Side-chain changes in a minibinder against the copper chaperone PCu(A)C

The target was PCu(A)C from Alteromonas: MTPITHSLPFKLLALFMFALSACSVQATHPISISDGYARATFPMAQSAALYFTLHNQSETPTKITGVTVSSDIASDAQIHTTEMNDDMMRMREVKEGIVIAPNDSLSFAPGGYHVMLLGLEKGLVEGSSVSLTLSFDSAADYTVELPVKGMGKDAGHQHHH

The starting design was an 85-residue minibinder: GKYYNIKVILNEDGTIKVSVDDDDKSYTAEAEGNLPVEAQVDEDGTLYIMIKKGDDYYNKVVKEKNPTPKEIAEIIVKAIKKVDQ

The site had two parts. Binder strand 6 paired with the backbone of target Met89 and Met91, on a methionine-rich strand beside the acidic target residues Asp86 and Asp87. Binder strand 4 lay against the target loop carrying Phe42, Ala45 and Gln46. All structures and binding effects described here were inferred by computation, not observed.

Each candidate was made from the baseline, the best design at that point, and compared with it. Residues belong to the binder unless identified as the target's.

Modeling suggested that, upon Gln40→Gly + Tyr57→Phe + Lys60→Phe, the binder roughly retained its affinity, so the baseline stood. On strand 6, Phe57 kept the contacts with target His80, Met91 and Leu118, implying that the tyrosine hydroxyl was dispensable. Phe60 still lay against target Met88 but could not replace the salt bridge to target Asp87. The binder shifted, and Glu38 reached target Phe42 as Gly40 largely let go of it.

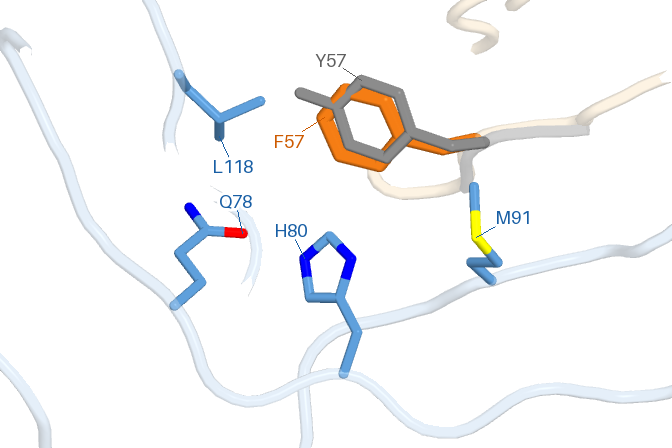
Tyr57→Phe, with the old side chain in gray, the new one in orange, and target Gln78, His80, Met91 and Leu118 in blue. Only one of the repeated predictions is pictured each time, with dashes for its possible hydrogen bonds; the text follows the consensus of the predictions, so the two can differ.

The Asn59→Met candidate was expected to show stronger binding than the baseline, and replaced it. Both residues made a backbone hydrogen bond from strand 6 to target Met89 and rested against target Met89 and Met91. Although the binder shifted, these partners stayed the same, so a nonpolar side chain probably just suited the methionines better than a polar amide.

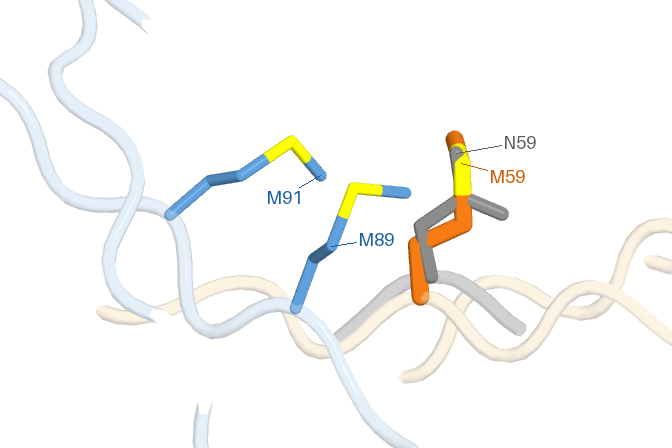
Asn59→Met beside target Met89 and Met91.

When it came to Glu30→Thr + Gln40→Gly + Asp42→Met, predicted binding got better, and all three mutations were carried forward. On strand 4, Asp42 had been lying against target Met151, whereas Met42 reached target Thr41 and Phe42. Gly40 only grazed that phenylalanine, while Tyr48 gained contact with it and a hydrogen bond to target Ser47. Position 30 had no lasting contact in either form. Nonpolar cover for the loop was a plausible cause, though no mutation was isolated.

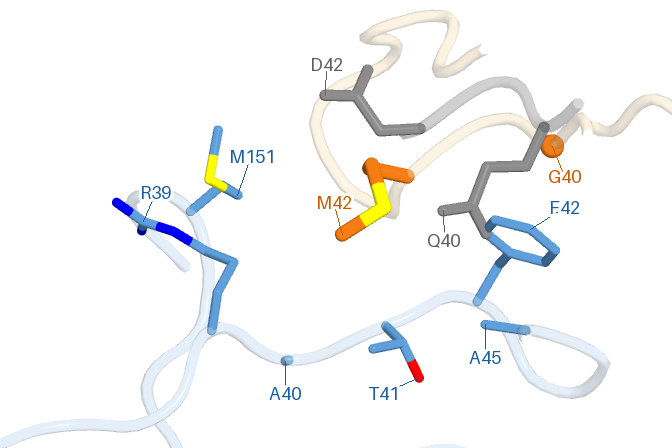
Asp42→Met and Gln40→Gly near target Thr41, Phe42 and Met151.

Taken as a whole, the Gly40→Val + Asp44→Leu + Met50→Tyr candidate was predicted to bind far less tightly, and was dropped. Previously, Met50 on strand 5 had rested against target Met91 and Met116, while Gly40 and the loop residue Asp44 only brushed the target. The new binder could not be placed reliably, so its contacts were unknown. The bulkier side chains may have crowded the interface.

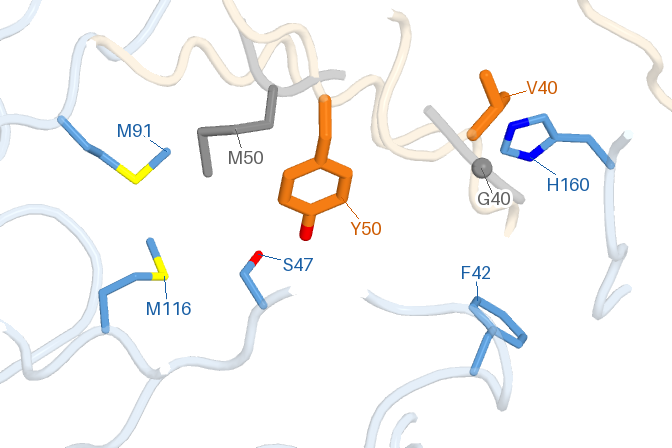
Met50→Tyr and Gly40→Val with target Phe42, Ser47, Met91 and Met116.

Ala39→Gly likely made the design a much looser binder, according to the model, and was not kept. Both residues merely grazed target Phe42, so the contacts did not explain the result. Glycine generally favors strands less than alanine does, and a second one next to Gly40 may have left strand 4 too flexible.

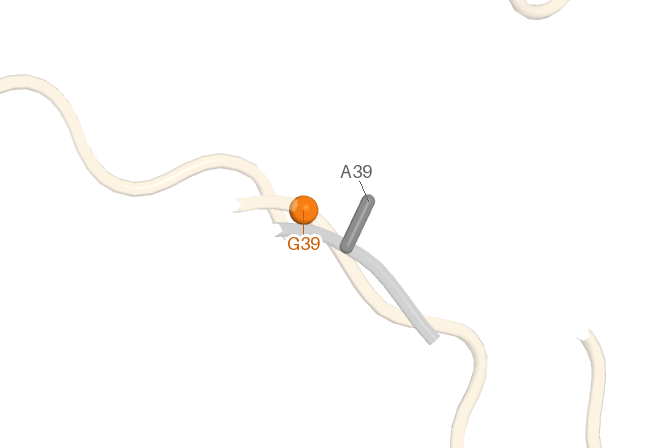
Ala39→Gly, with no target residue near enough to be drawn.

Modeling suggested that, upon Asp55→Ser + Tyr57→Val, the binder lost much of its affinity, and the baseline was retained. Val57 preserved the backbone hydrogen bond and packing with target Met91 but no longer reached target His80 or Leu118. In its loop, Ser55 stayed as peripheral as the aspartate had been. Elsewhere, Tyr48 lost its hydrogen bond to target Ser47. Removal of the ring seemed the likelier cause, although the serine could have contributed.

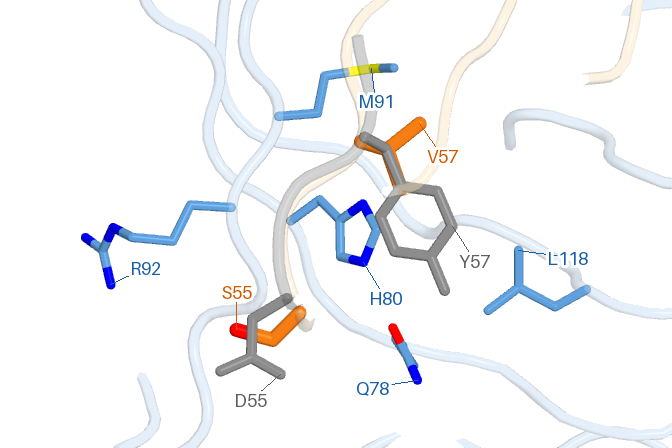
Tyr57→Val and Asp55→Ser among target His80, Met91, Arg92 and Leu118.

The Met42→His + Tyr48→Leu candidate was expected to show binding about on par with the baseline, and was not adopted. His42 kept contact with target Thr41, exchanged target Phe42 for target Met151, and hydrogen-bonded to the backbone of target Ala40. On strand 5, Leu48 gave up the hydrogen bond to target Ser47 and most of the contact with target Phe42. The gains and losses may have cancelled.

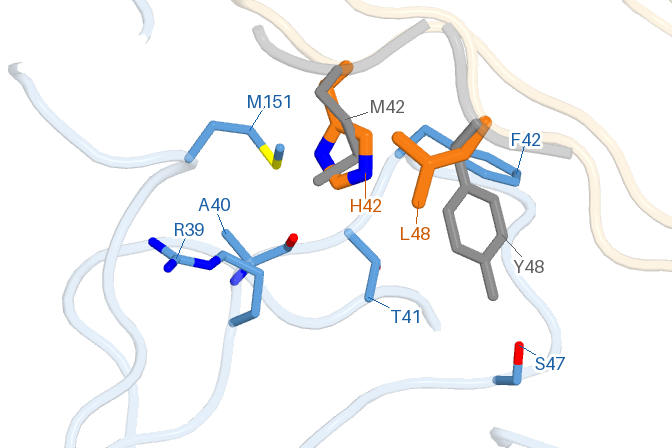
Met42→His and Tyr48→Leu with target Ala40, Thr41, Phe42, Ser47 and Met151.

When it came to Tyr57→Leu, computed binding got far worse, so tyrosine stayed. Leu57 held on to target His80 and Met91, backbone hydrogen bond included, but fell short of target Leu118. The salt bridge from Asp56 to target Arg92 also disappeared, as did the hydrogen bond from Tyr48 to target Ser47. Read alongside the phenylalanine and valine candidates, this suggested that position 57 needed the reach and flat face of an aromatic ring, and that hydrophobicity was not enough.

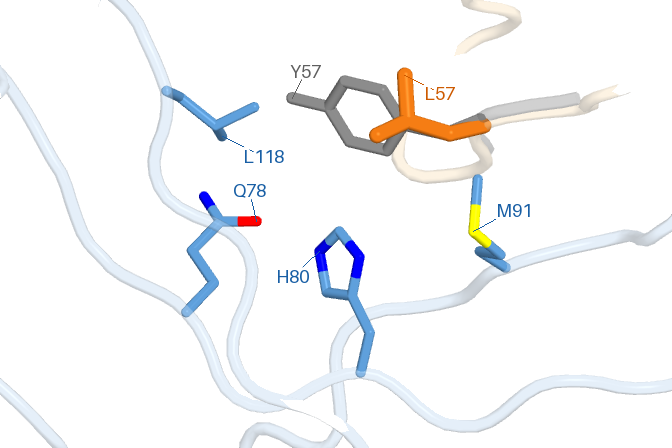
Tyr57→Leu beside target Gln78, His80, Met91 and Leu118.

Taken together, Gly40→Tyr + Tyr58→Ala + Val61→Trp gave a candidate predicted to bind far less tightly, and it was set aside. On strand 6, Tyr58 had leaned on target Arg90, and Val61 had made no persistent contact. No dependable model of the new complex emerged. Crowding near target Phe42, loss of the Tyr58 ring and a disturbed fold all remained possible.

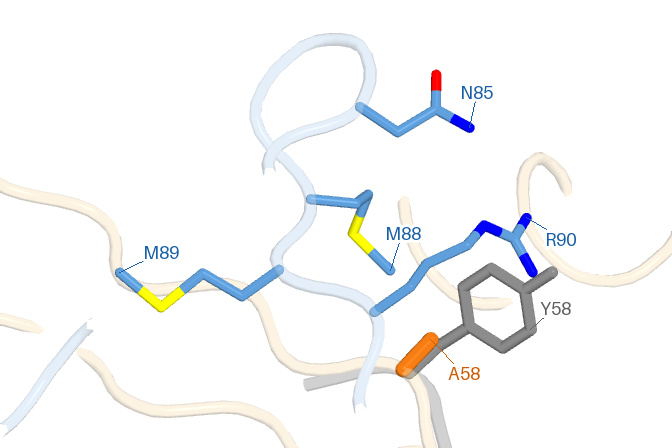
Tyr58→Ala with target Asn85, Met88, Met89 and Arg90.

Met50→Leu + Met59→Leu likely made the design a tighter binder, by the prediction, and it became the baseline. Leu50 only brushed target Ser47 and Met91, where methionine had packed against target Met91 and Met116. Leu59 kept the backbone hydrogen bond and packing with target Met89 but lost target Met91, and Tyr48 released target Phe42 and Ser47. These losses did not explain the improvement. Leucine is less flexible than methionine and may have cost less to order in the complex.

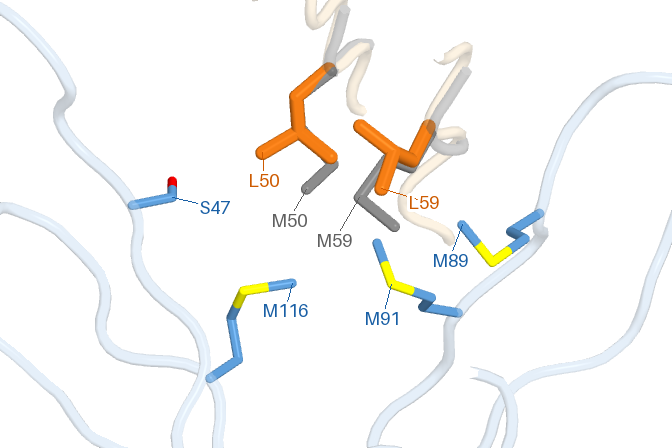
Met59→Leu and Met50→Leu near target Ser47, Met89, Met91 and Met116.

Modeling suggested that, upon Ala39→Trp + Gly40→Ala + Leu59→Thr, the binder lost affinity sharply, and the mutations were discarded. They enlarged two small residues that had skimmed target Phe42 and put a shorter, more polar one where leucine had met target Met89. The complex was too uncertain to interpret. Like the earlier candidates that enlarged Gly40, this one carried other mutations, so crowding there remained a conjecture.

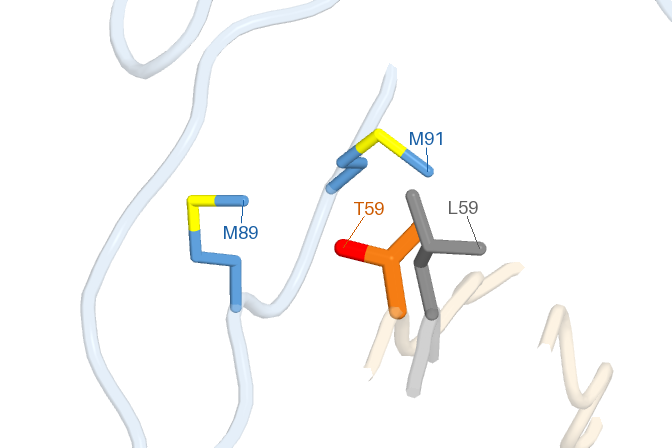
Leu59→Thr beside target Met89 and Met91.

The Glu38→Trp candidate was expected to show much weaker binding, and the baseline stood. From strand 4, Glu38 had packed against target Phe42 and Gln46 while hydrogen-bonding to the backbone of target Gln46 and Ser47 and to the serine's side chain. Trp38 retained only the packing with target Gln46. A carboxylate can accept hydrogen bonds from backbone amides and a hydroxyl together, which an indole cannot, so the glutamate probably anchored this loop.

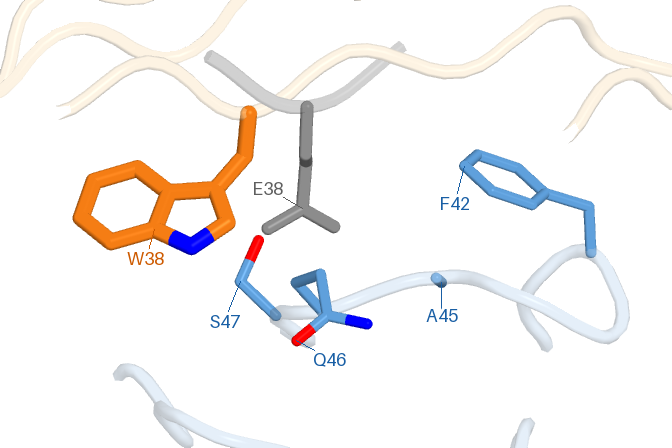
Glu38→Trp with target Phe42, Ala45, Gln46 and Ser47.

When it came to Glu38→Ala + Met42→Trp + Ala79→Val, predicted binding got much worse, and none was kept. Ala38 lost the glutamate's hydrogen bonds, and the binder shifted. Trp42 found no stable partner, whereas Met42 had by now been contacting target Thr41, Phe42 and Met151. In the helix, position 79 grazed target Met88 as before. The result agreed with an anchoring role for Glu38, but the tryptophan may have shared the blame.

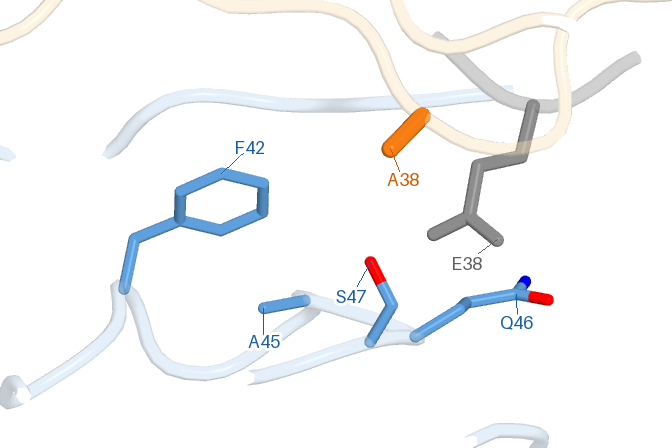
Glu38→Ala with target Phe42, Ala45, Gln46 and Ser47.

Taken alone, Tyr48→Glu gave a candidate modeled as binding about as tightly as the baseline, which remained in place. Tyr48 had rested against target Met151, and Glu48 instead formed a salt bridge with target Arg39. The charge pair apparently made up for the lost packing without adding more, perhaps because charged groups must shed water to meet.

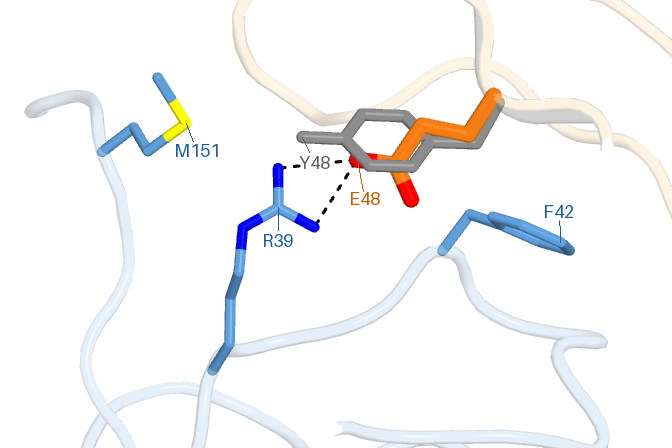
Tyr48→Glu near target Arg39, Phe42 and Met151.

Ala39→Val + Met42→Asp + Leu50→Met likely made the design a far looser binder, as computed, and was rejected. Asp42 kept target Met151 but lost target Thr41 and Phe42, Val39 had no regular contact, and Met50 regained its packing with target Met91. Two of the mutations restored starting residues, so the loss was consistent with the earlier gains, although their effects could not be separated from each other or from the valine's.

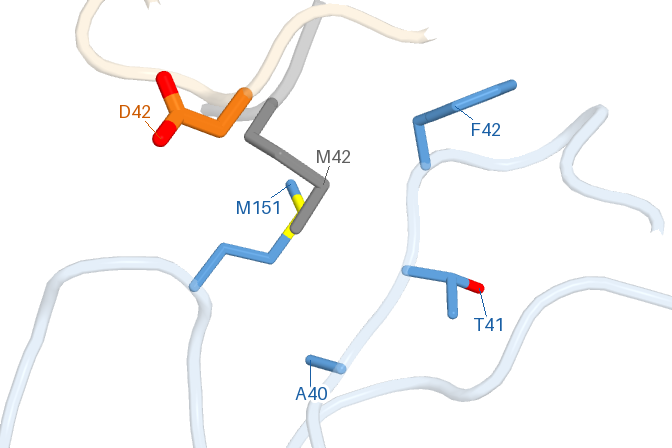
Met42→Asp beside target Ala40, Thr41, Phe42 and Met151.

The best design overall therefore carried Glu30→Thr + Gln40→Gly + Asp42→Met + Met50→Leu + Asn59→Leu. It was predicted to bind far better than the start, through a confidently modeled interface.

Its sequence was: GKYYNIKVILNEDGTIKVSVDDDDKSYTATAEGNLPVEAGVMEDGTLYILIKKGDDYYLKVVKEKNPTPKEIAEIIVKAIKKVDQ

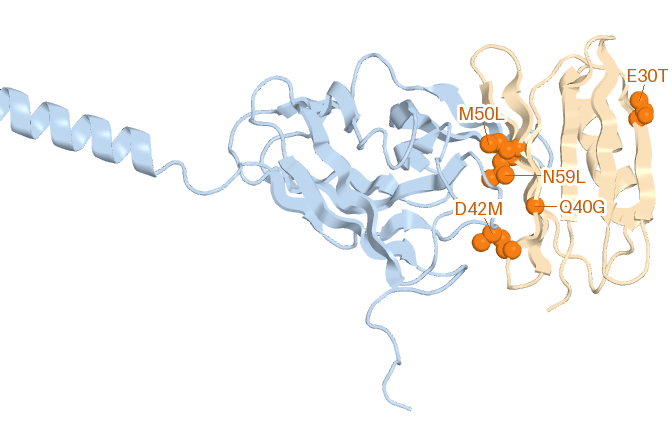
The whole final complex, with the target in pale blue, the binder in pale orange, and side chains that differ from the start as orange spheres.

Against this target, the predictions favored a strand paired with the backbone of target Met89 and Met91, bearing an aromatic ring at position 57 to reach target His80 and Leu118, and leucine or methionine at 59. Around it, Tyr58 and Val83 covered target Met88, Asp56 paired with target Arg92, and Lys60 and Lys82 met the target's acidic loop, though none of these was tested alone. At the target's Phe42 loop, the predictions favored glutamate at 38 for its hydrogen bonds. Met42, Gly40 and Leu50 were favored on the weaker evidence of combined mutations, while position 48 tolerated varied chemistry. The clearest things to avoid were an aliphatic residue at 57, loss of the carboxylate at 38 and glycine at 39 beside Gly40. Enlarging Gly40, or replacing Met42 with aspartate or tryptophan, was also disfavored, but was only tried alongside other mutations.